Mutating a nanobody against a bacterial DUF86 domain-containing protein

The starting design was a 114-residue nanobody that lay across two helical stretches of a bacterial DUF86 domain-containing protein. All structures and binding changes described here were computed, not measured.

Target: MVDKEKIRSKIQFIQANILKLQQLKERPQEEFLRDFRNVEAAKHLLQVSIEAMLDIANHIIARNRWTTPATSADSFKILAEKGFFSPEELETFLKMIRFRNRIVPIYQAIDDKEIYHILQRSLDDFRVFMKRIILQLF

Starting nanobody: QVQLVETGGGLVQPGGSLRLSCTASGFASKIFFNTWYRQAPGKQRELVAVILSDTGETNYTDSVRGRFTISRDNTKNMVYLQMNSLKPEDTAVYYCNVNFILSWGQGTQVTVSS

Predicted complex (target, then binder):
């Protein structure tokens, strides 16, 4: 049986991060890029929010005793197989994992303008994930 | 500051009905999730129902499914919980929430007793 309070706590964490990301999104591009702290905050908040999504997925999989995922991508694929996500939603969430993987390696530095572009487009993707989790776990 | 006000609670006999109302004010951001929780004496607060503001999709905890209906009036920013076929187990203070914020209203007491 999934621990609904643990999942709710992770959802609250993601919501709090989205509020901070929204403040960063609202800055004009030149203002955002002028201060490295904006870029680094956006990277961090995006990363930890994606990791919280994975934490939720892994909790659900473990508590249902489904096949242990070998990769982060497997975690979302398993939830999609169990009816949590549409194929289009799954593809969006897999893109988020690939983005997270690009932030972490220092040798594959991501362009600061690309971070701003992702910030403009990505916040609703977190909301879709949370909506699907909430609707499935009742 | 966001203010949450719950109304509509009361004393009702088993099998009866009540309709709870929730108003939320003092916020500037878009509401995505409206929820109802309840807290029975000596118990932790539990999520009862959710409605998504964009699609109107709903879900319920198993103990109330088929008896309770959450709904939203987008023009008035009001959320309702229609509670039918009430049981003594439904006795609790009921709280609404928006976007899973950390603050709570005073709640509204529902008592189901003969």
């Amino acid at each position: 049986m999934v621990d609904k309070e643990k999942i709710r706590s992770k959802i609250q964490f993601i919501q709090a991060n989205i509020l901070k990301l929204q403040q960063l999104k609202e800055r004009p591009q030149e203002e955002f890029l002028r201060d490295f702290r904006n870029v680094e905050a956006a990277k961090h908040l995006l990363q930890v929010s994606i990791e919280a999504m994975l934490d939720i997925a892994n909790h659900i999989i473990a508590r249902n005793r489904w096949t242990t995922p070998a990769t982060s991508a497997d975690s979302f694929k398993i939830l999609a197989e169990k009816g949590f996500f549409s194929p289009e939603e799954l593809e969006t969430f897999l893109k988020m994992i690939r983005f997270r993987n690009r932030i972490v390696p220092i040798y594959q530095a991501i362009d600061d303008k690309e971070i701003y572009h992702i910030l403009q487009r990505s916040l609703d993707d977190f909301r879709v994930f949370m909506k699907r989790i909430i609707l499935q776990l009742f | 500051q966001v203010q949450l006000v719950e109304t509509g609670g009361g004393l009702v006999q088993p099998g009866g009905s009540l309709r709870l109302s929730c108003t939320a004010s003092g916020f500037a951001s878009k509401i995505f999730f409206n929820t109802w929780y309840r807290q029975a004496p000596g118990k932790q607060r539990e999520l009862v129902a959710v409605i998504l503001s964009d699609t109107g999709e709903t879900n319920y905890t198993d103990s109330v499914r088929g008896r309770f209906t959450i709904s939203r009036d987008n023009t008035k920013n009001m959320v309702y919980l229609q509670m039918n076929s009430l049981k003594p187990e439904d006795t609790a203070v009921y709280y609404c929430n928006v976007n899973f914020i950390l603050s709570w209203g005073q709640g509204t007491q529902v008592t189901v007793s003969s």

Residues were numbered sequentially along each chain, not by an antibody scheme. CDR1 rested on target Arg127, Lys131 and Ile134. CDR2 covered target Ile134, Leu135 and Phe138 and formed salt bridges with Lys131 and Arg132. CDR3 reached target Ile11, Gln12 and Ile134, while the framework touched Arg8 and Phe138. Each mutant was built on the best design so far, called the reference, and compared with it.

Mutant 1. With leucine in place of Phe32 in CDR1, predicted affinity for the target increased greatly. Both side chains packed against target Arg127, but contacts shifted elsewhere. Binder Asp54 gained packing on Lys131, Phe100 reached Leu137 and the Asn99 backbone hydrogen-bonded to Gln15, while Tyr37 left Arg8. The smaller hydrophobic residue may have let the nanobody settle better. This became the reference.

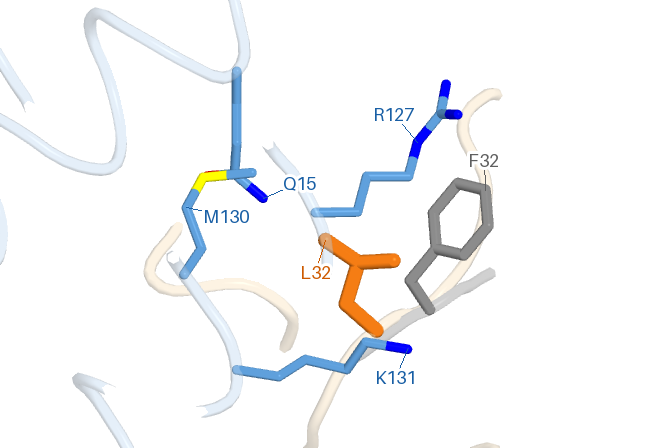
Leucine in place of Phe32 near target Arg127 and Lys131, with the old side chain gray, the new one orange and target residues blue. Here and below, any dashes link polar atoms that lie close in one sampled model; the description keeps to bonds found in a majority of the models.

Mutant 2. Glutamine in place of Asp54 in CDR2 was predicted to perform far worse than the reference. Aspartate had formed a salt bridge with target Lys131, which a neutral amide cannot do. The mutant could not be placed reliably on the target, suggesting that this charge pair helped anchor it.

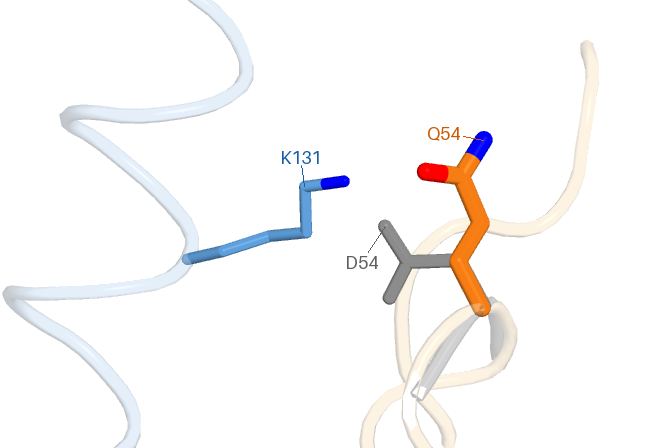
Glutamine in place of Asp54 near target Lys131, overlaid on the reference pose.

Mutant 3. With alanine in place of Val50 in CDR2, modelled binding appeared sharply diminished. Valine had packed against target Ile134 and Phe138, and no dependable pose emerged without it. A lone methyl group probably left this hydrophobic patch underfilled.

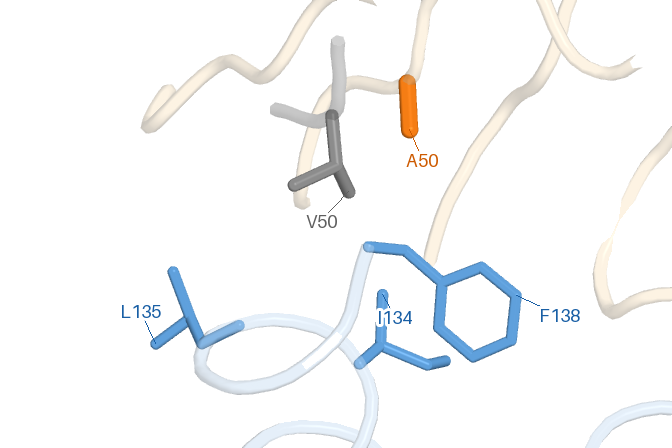
Alanine in place of Val50 near target Ile134 and Phe138.

Mutant 4. The binder bearing isoleucine in place of Leu52 in CDR2 was predicted to engage the target more tightly than the reference. It kept leucine's contacts with target Lys131 and Leu135. Binder Phe100 gained packing on Gln12, while Asp54 lost its packing on Lys131 but kept the salt bridge. These shifts did not clearly explain the gain, though branching nearer the backbone may have fitted better. Ile52 was carried forward.

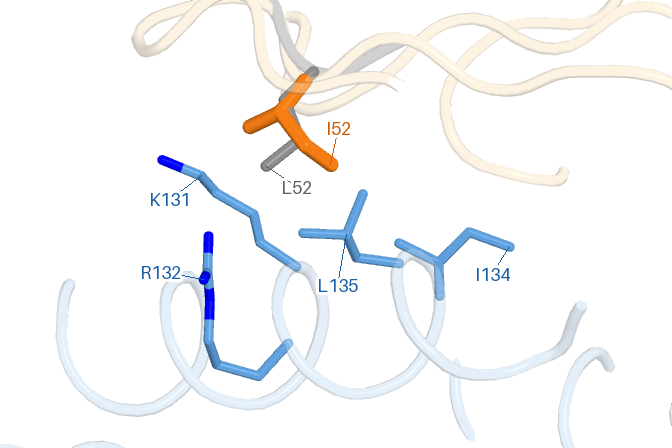
Isoleucine in place of Leu52 near target Lys131 and Leu135.

Mutant 5. The mutant with tyrosine in place of Phe100 in CDR3 was expected to bind far less avidly. Phenylalanine had packed against target Arg8, Ile11, Gln12 and Ile134, bridging both helical stretches, with backbone hydrogen bonds to Arg8 and Gln12. The mutant's placement was uncertain. This partly hydrophobic site may have had no room or partner for a hydroxyl.

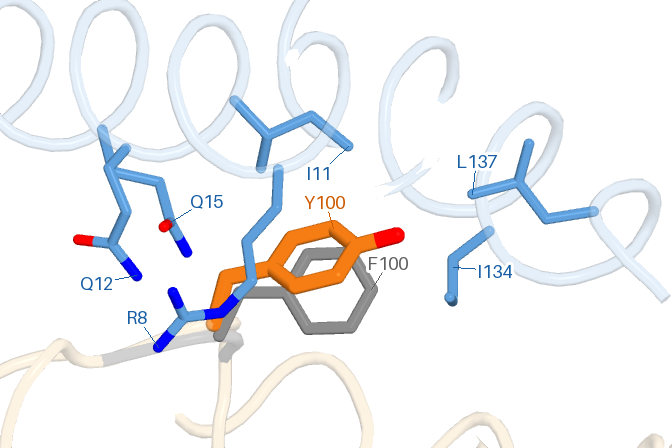
Tyrosine in place of Phe100 near target Ile11 and Ile134, overlaid on the reference pose.

Mutant 6. For lysines in place of Asp54 and Phe100, with leucine in place of Ile101, the computed change in binding was a large decrease. No reliable pose remained. One lysine reversed the charge facing target Lys131, and the other replaced the ring on Ile11 and Ile134. Binder Ile101 had bonded to target Arg8 through its backbone. Either lysine could have been harmful, but their effects were not separated.

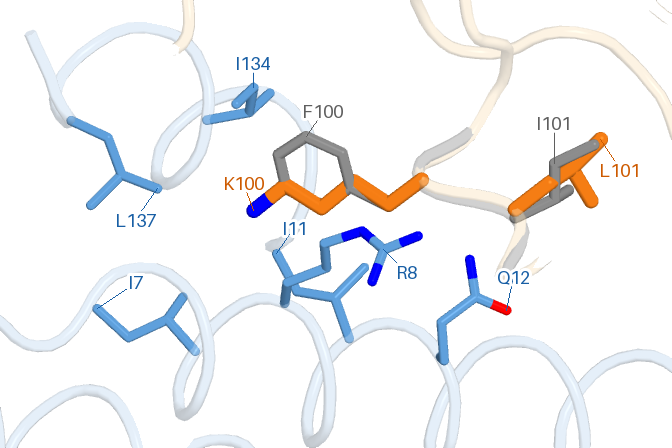
Lysine in place of Phe100 and leucine in place of Ile101 near target Arg8 and Ile11, overlaid on the reference pose.

Mutant 7. With alanine in place of Ser53 in CDR2, predicted affinity was maintained. Neither residue made lasting contact with the target. Binder Thr61 picked up Phe138 and Phe100 lost its packing on Gln12, with no evident net effect. The reference stayed as it was.

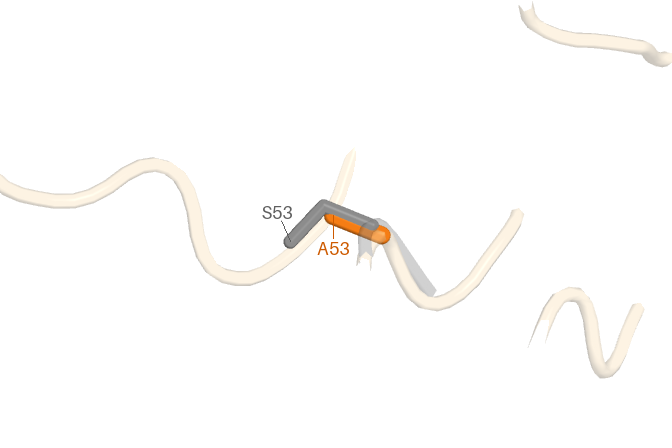
Alanine in place of Ser53, with no target residue close enough to draw.

Mutant 8. Tyrosine in place of Phe33 in CDR1 was predicted to perform worse than the reference. The ring still packed against target Ile134, and a hydrogen bond to Gln15 was added. That bond may not have repaid the cost of stripping water from the hydroxyl.

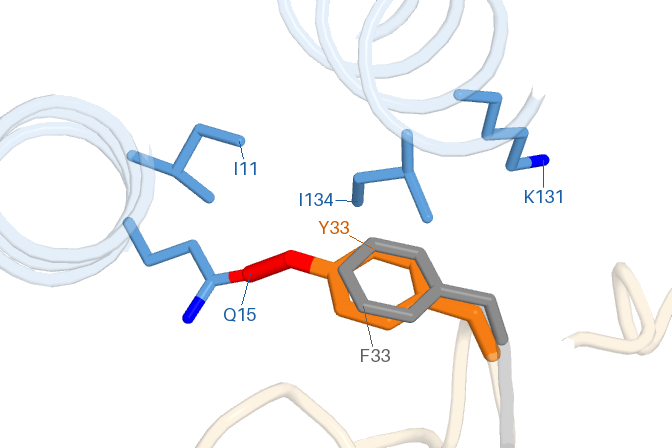
Tyrosine in place of Phe33 near target Gln15 and Ile134.

Mutant 9. With aspartate in place of Ile101 in CDR3, modelled binding appeared unaffected. The hydrogen bond to target Arg8 survived, as it came from the backbone, and the new carboxylate formed no salt bridge. Binder Phe100 again lost its packing on Gln12. The mutation was not kept.

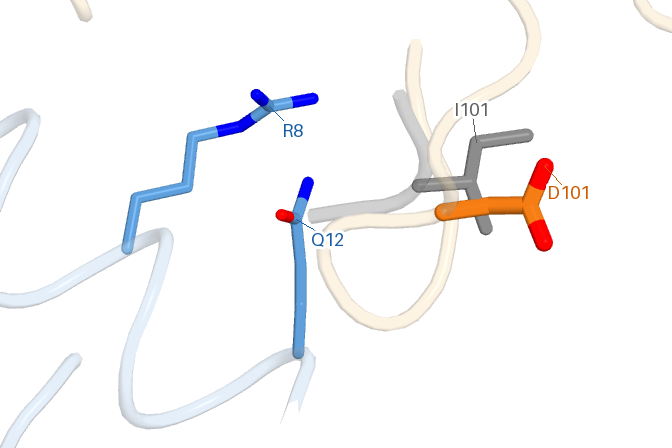
Aspartate in place of Ile101 near target Arg8 and Gln12.

Mutant 10. The binder bearing methionine in place of Asn34 in CDR1 was predicted to engage the target about as tightly as the reference. Neither side chain held a target contact. The packing of binder Phe100 on Gln12 lapsed once more and seemed dispensable. Asn34 stayed.

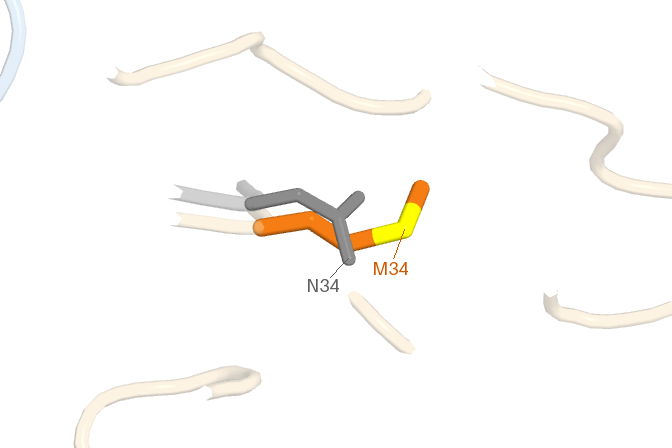
Methionine in place of Asn34, with no target residue close enough to draw.

Mutant 11. The mutant with arginine in place of Leu32, lysine in place of Ile52 and methionine in place of Asp54 was expected to bind far less avidly. It had no convincing pose. The original residues had all contacted target Lys131, with Leu32 also on Arg127 and Ile52 on Leu135. Adding positive charges and removing an acid beside this basic surface probably caused repulsion, though no single mutation could be blamed.

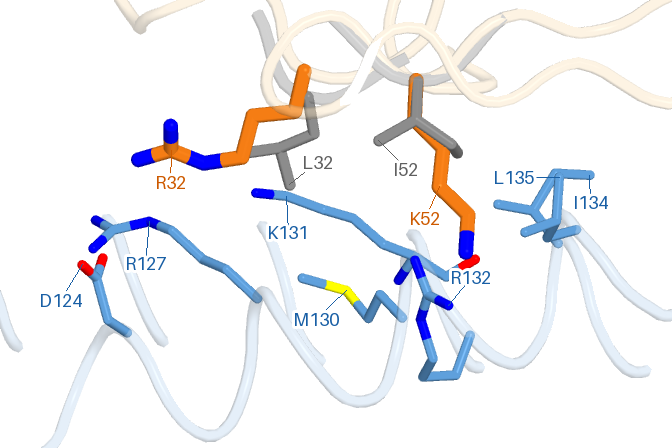
Arginine in place of Leu32 and lysine in place of Ile52 near target Arg127 and Lys131, overlaid on the reference pose.

Mutant 12. For asparagine in place of Ser29 in CDR1, the computed change in binding was negligible. Both small polar residues only grazed target Leu19, at the edge of the interface. Ser29 was retained.

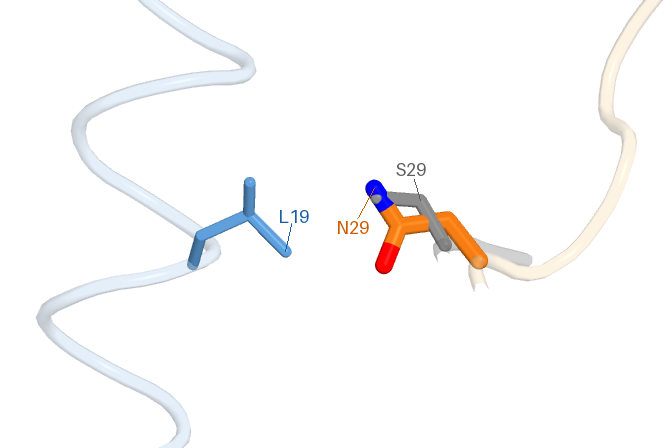
Asparagine in place of Ser29 near target Leu19.

Mutant 13. With glutamine in place of Leu32, predicted affinity decreased greatly. Leucine had packed against target Arg127 and Lys131, whereas glutamine kept only Arg127. Binder Phe100 also lost its packing on Gln12, and Ile101 its backbone bond to Arg8. Alongside mutant 1, this suggested that a compact, nonpolar residue best suited the hydrocarbon stems of these basic side chains.

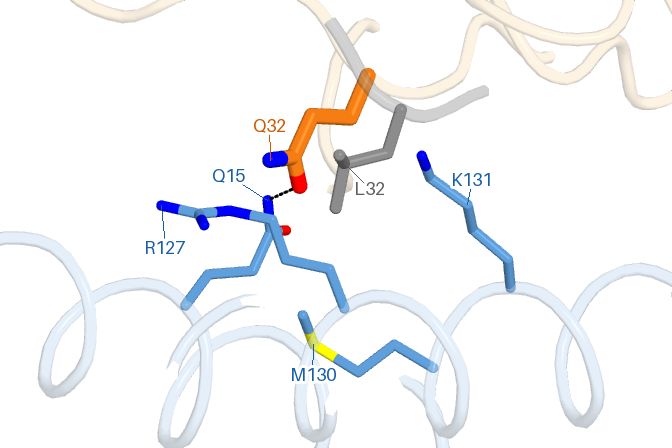
Glutamine in place of Leu32 near target Arg127 and Lys131.

Mutant 14. Tyrosine in place of Ser29 was predicted to perform on par with the reference. The ring packed against target Leu19, which serine had scarcely reached, while binder Phe100 lost its packing on Gln12. The added peripheral contact brought no apparent benefit and was not carried forward.

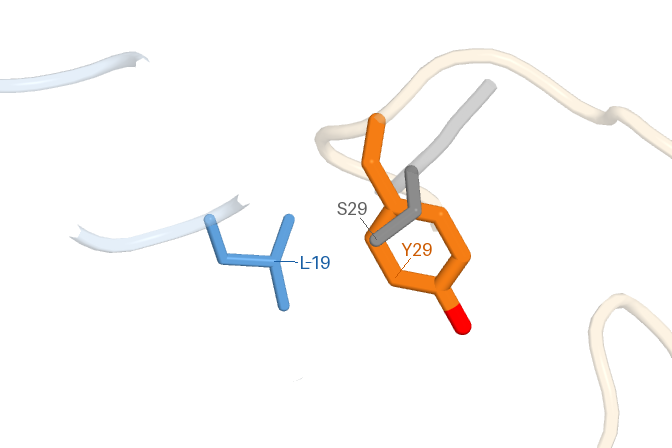
Tyrosine in place of Ser29 near target Leu19.

Mutant 15. With tryptophan in place of Phe33, alanine in place of Ser53 and asparagine in place of Leu102, modelled binding appeared enhanced. Where phenylalanine had touched only target Ile134, tryptophan also reached Ile11, Gln15, Met130 and Lys131. In CDR3, Asn102 hydrogen-bonded to target Gln12, which leucine had only brushed, and Phe100 lost its packing there. Ala53 made no steady contact and had been neutral alone. The broader ring, the new bond or both probably helped. All three mutations entered the reference.

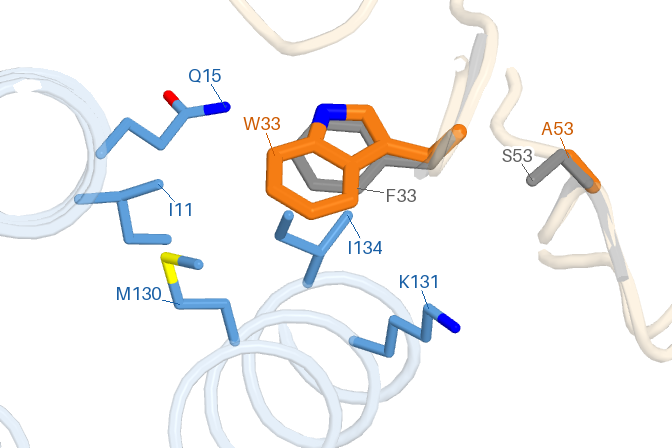
Tryptophan in place of Phe33 and alanine in place of Ser53, with target Ile11, Gln15, Met130, Lys131 and Ile134.

Mutant 16. The binder bearing aspartate in place of Ile101, now on the new reference, was predicted to engage the target about as tightly. The backbone bond to target Arg8 persisted, again suggesting that the side chain mattered little. Ile101 stayed.

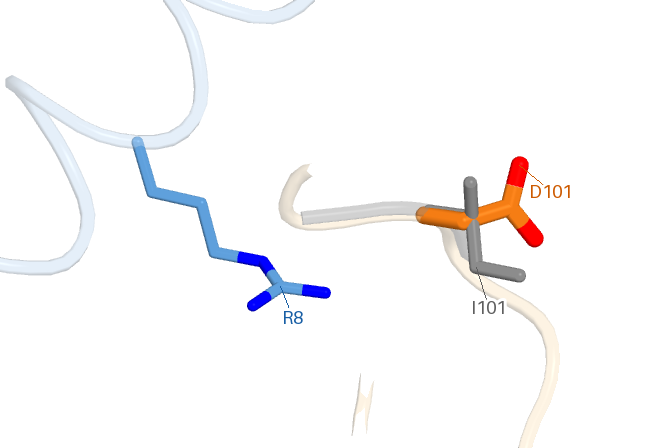
Aspartate in place of Ile101 near target Arg8.

Mutant 17. The mutant with leucine in place of Trp33, alanine in place of Asp54 and aspartate in place of Gly56 was expected to bind far less avidly. No trustworthy pose was found. It gave up both the ring spanning the helices and the salt bridge to target Lys131, and added an acid at a CDR2 position that had made no steady contact. The individual effects could not be told apart.

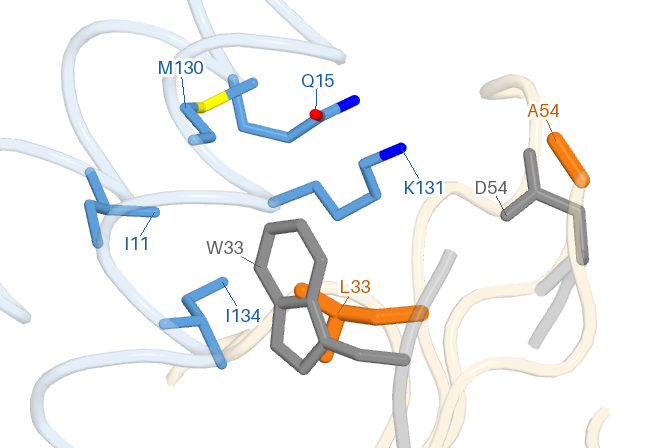
Leucine in place of Trp33 and alanine in place of Asp54 near target Lys131 and Ile134, overlaid on the reference pose.

Mutant 18. For isoleucine in place of Ala28 in CDR1, the computed change in binding was negligible. Neither residue held on to the target, so the extra bulk apparently had nothing to pack against. The reference was unchanged.

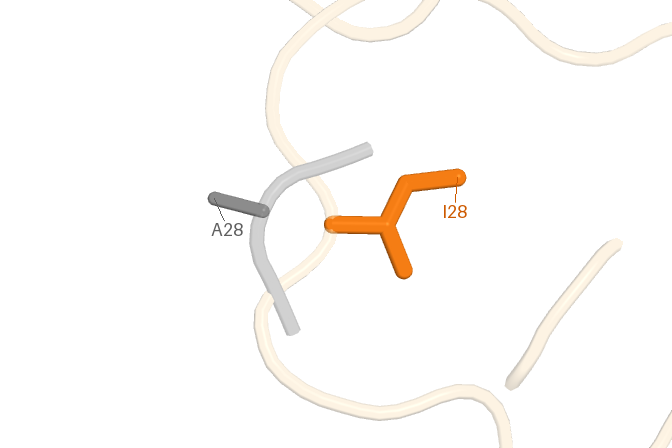
Isoleucine in place of Ala28, with no target residue close enough to draw.

The best design overall was mutant 15, carrying Leu32, Trp33, Ile52, Ala53 and Asn102. Its interface was modelled with confidence, and it was predicted to bind far better than the starting design.

Final nanobody: QVQLVETGGGLVQPGGSLRLSCTASGFASKILWNTWYRQAPGKQRELVAVIIADTGETNYTDSVRGRFTISRDNTKNMVYLQMNSLKPEDTAVYYCNVNFINSWGQGTQVTVSS

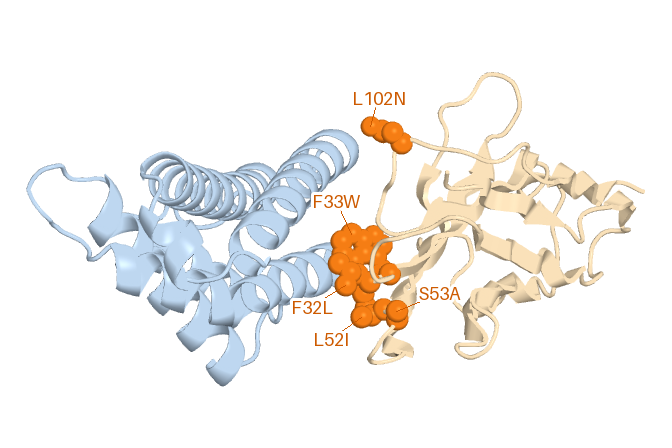
The final complex, with the target pale blue, the binder pale orange and side chains that differ from the start as orange spheres.

The predictions favored a hydrophobic core over target Ile11, Ile134, Leu135 and Phe138. On the binder, that meant phenylalanine at 100, valine rather than alanine at 50, isoleucine at 52 and leucine at 32, against target Arg127 and Lys131. Tryptophan at 33 and asparagine at 102 were favored in combination. Around the core, the target's basic residues called for acids: binder Asp54 paired with Lys131, and Glu57, never varied, with Arg132. The CDR3 backbone supplied hydrogen bonds to target Arg8, Gln12 and Gln15.

The predictions disfavored tyrosine at binder positions 33 and 100, glutamine at 32, loss of the acid at 54, and combinations that brought positive charge to this basic face. Positions 28, 29, 34, 53 and 101 tolerated the substitutions tried but offered no predicted gain on their own.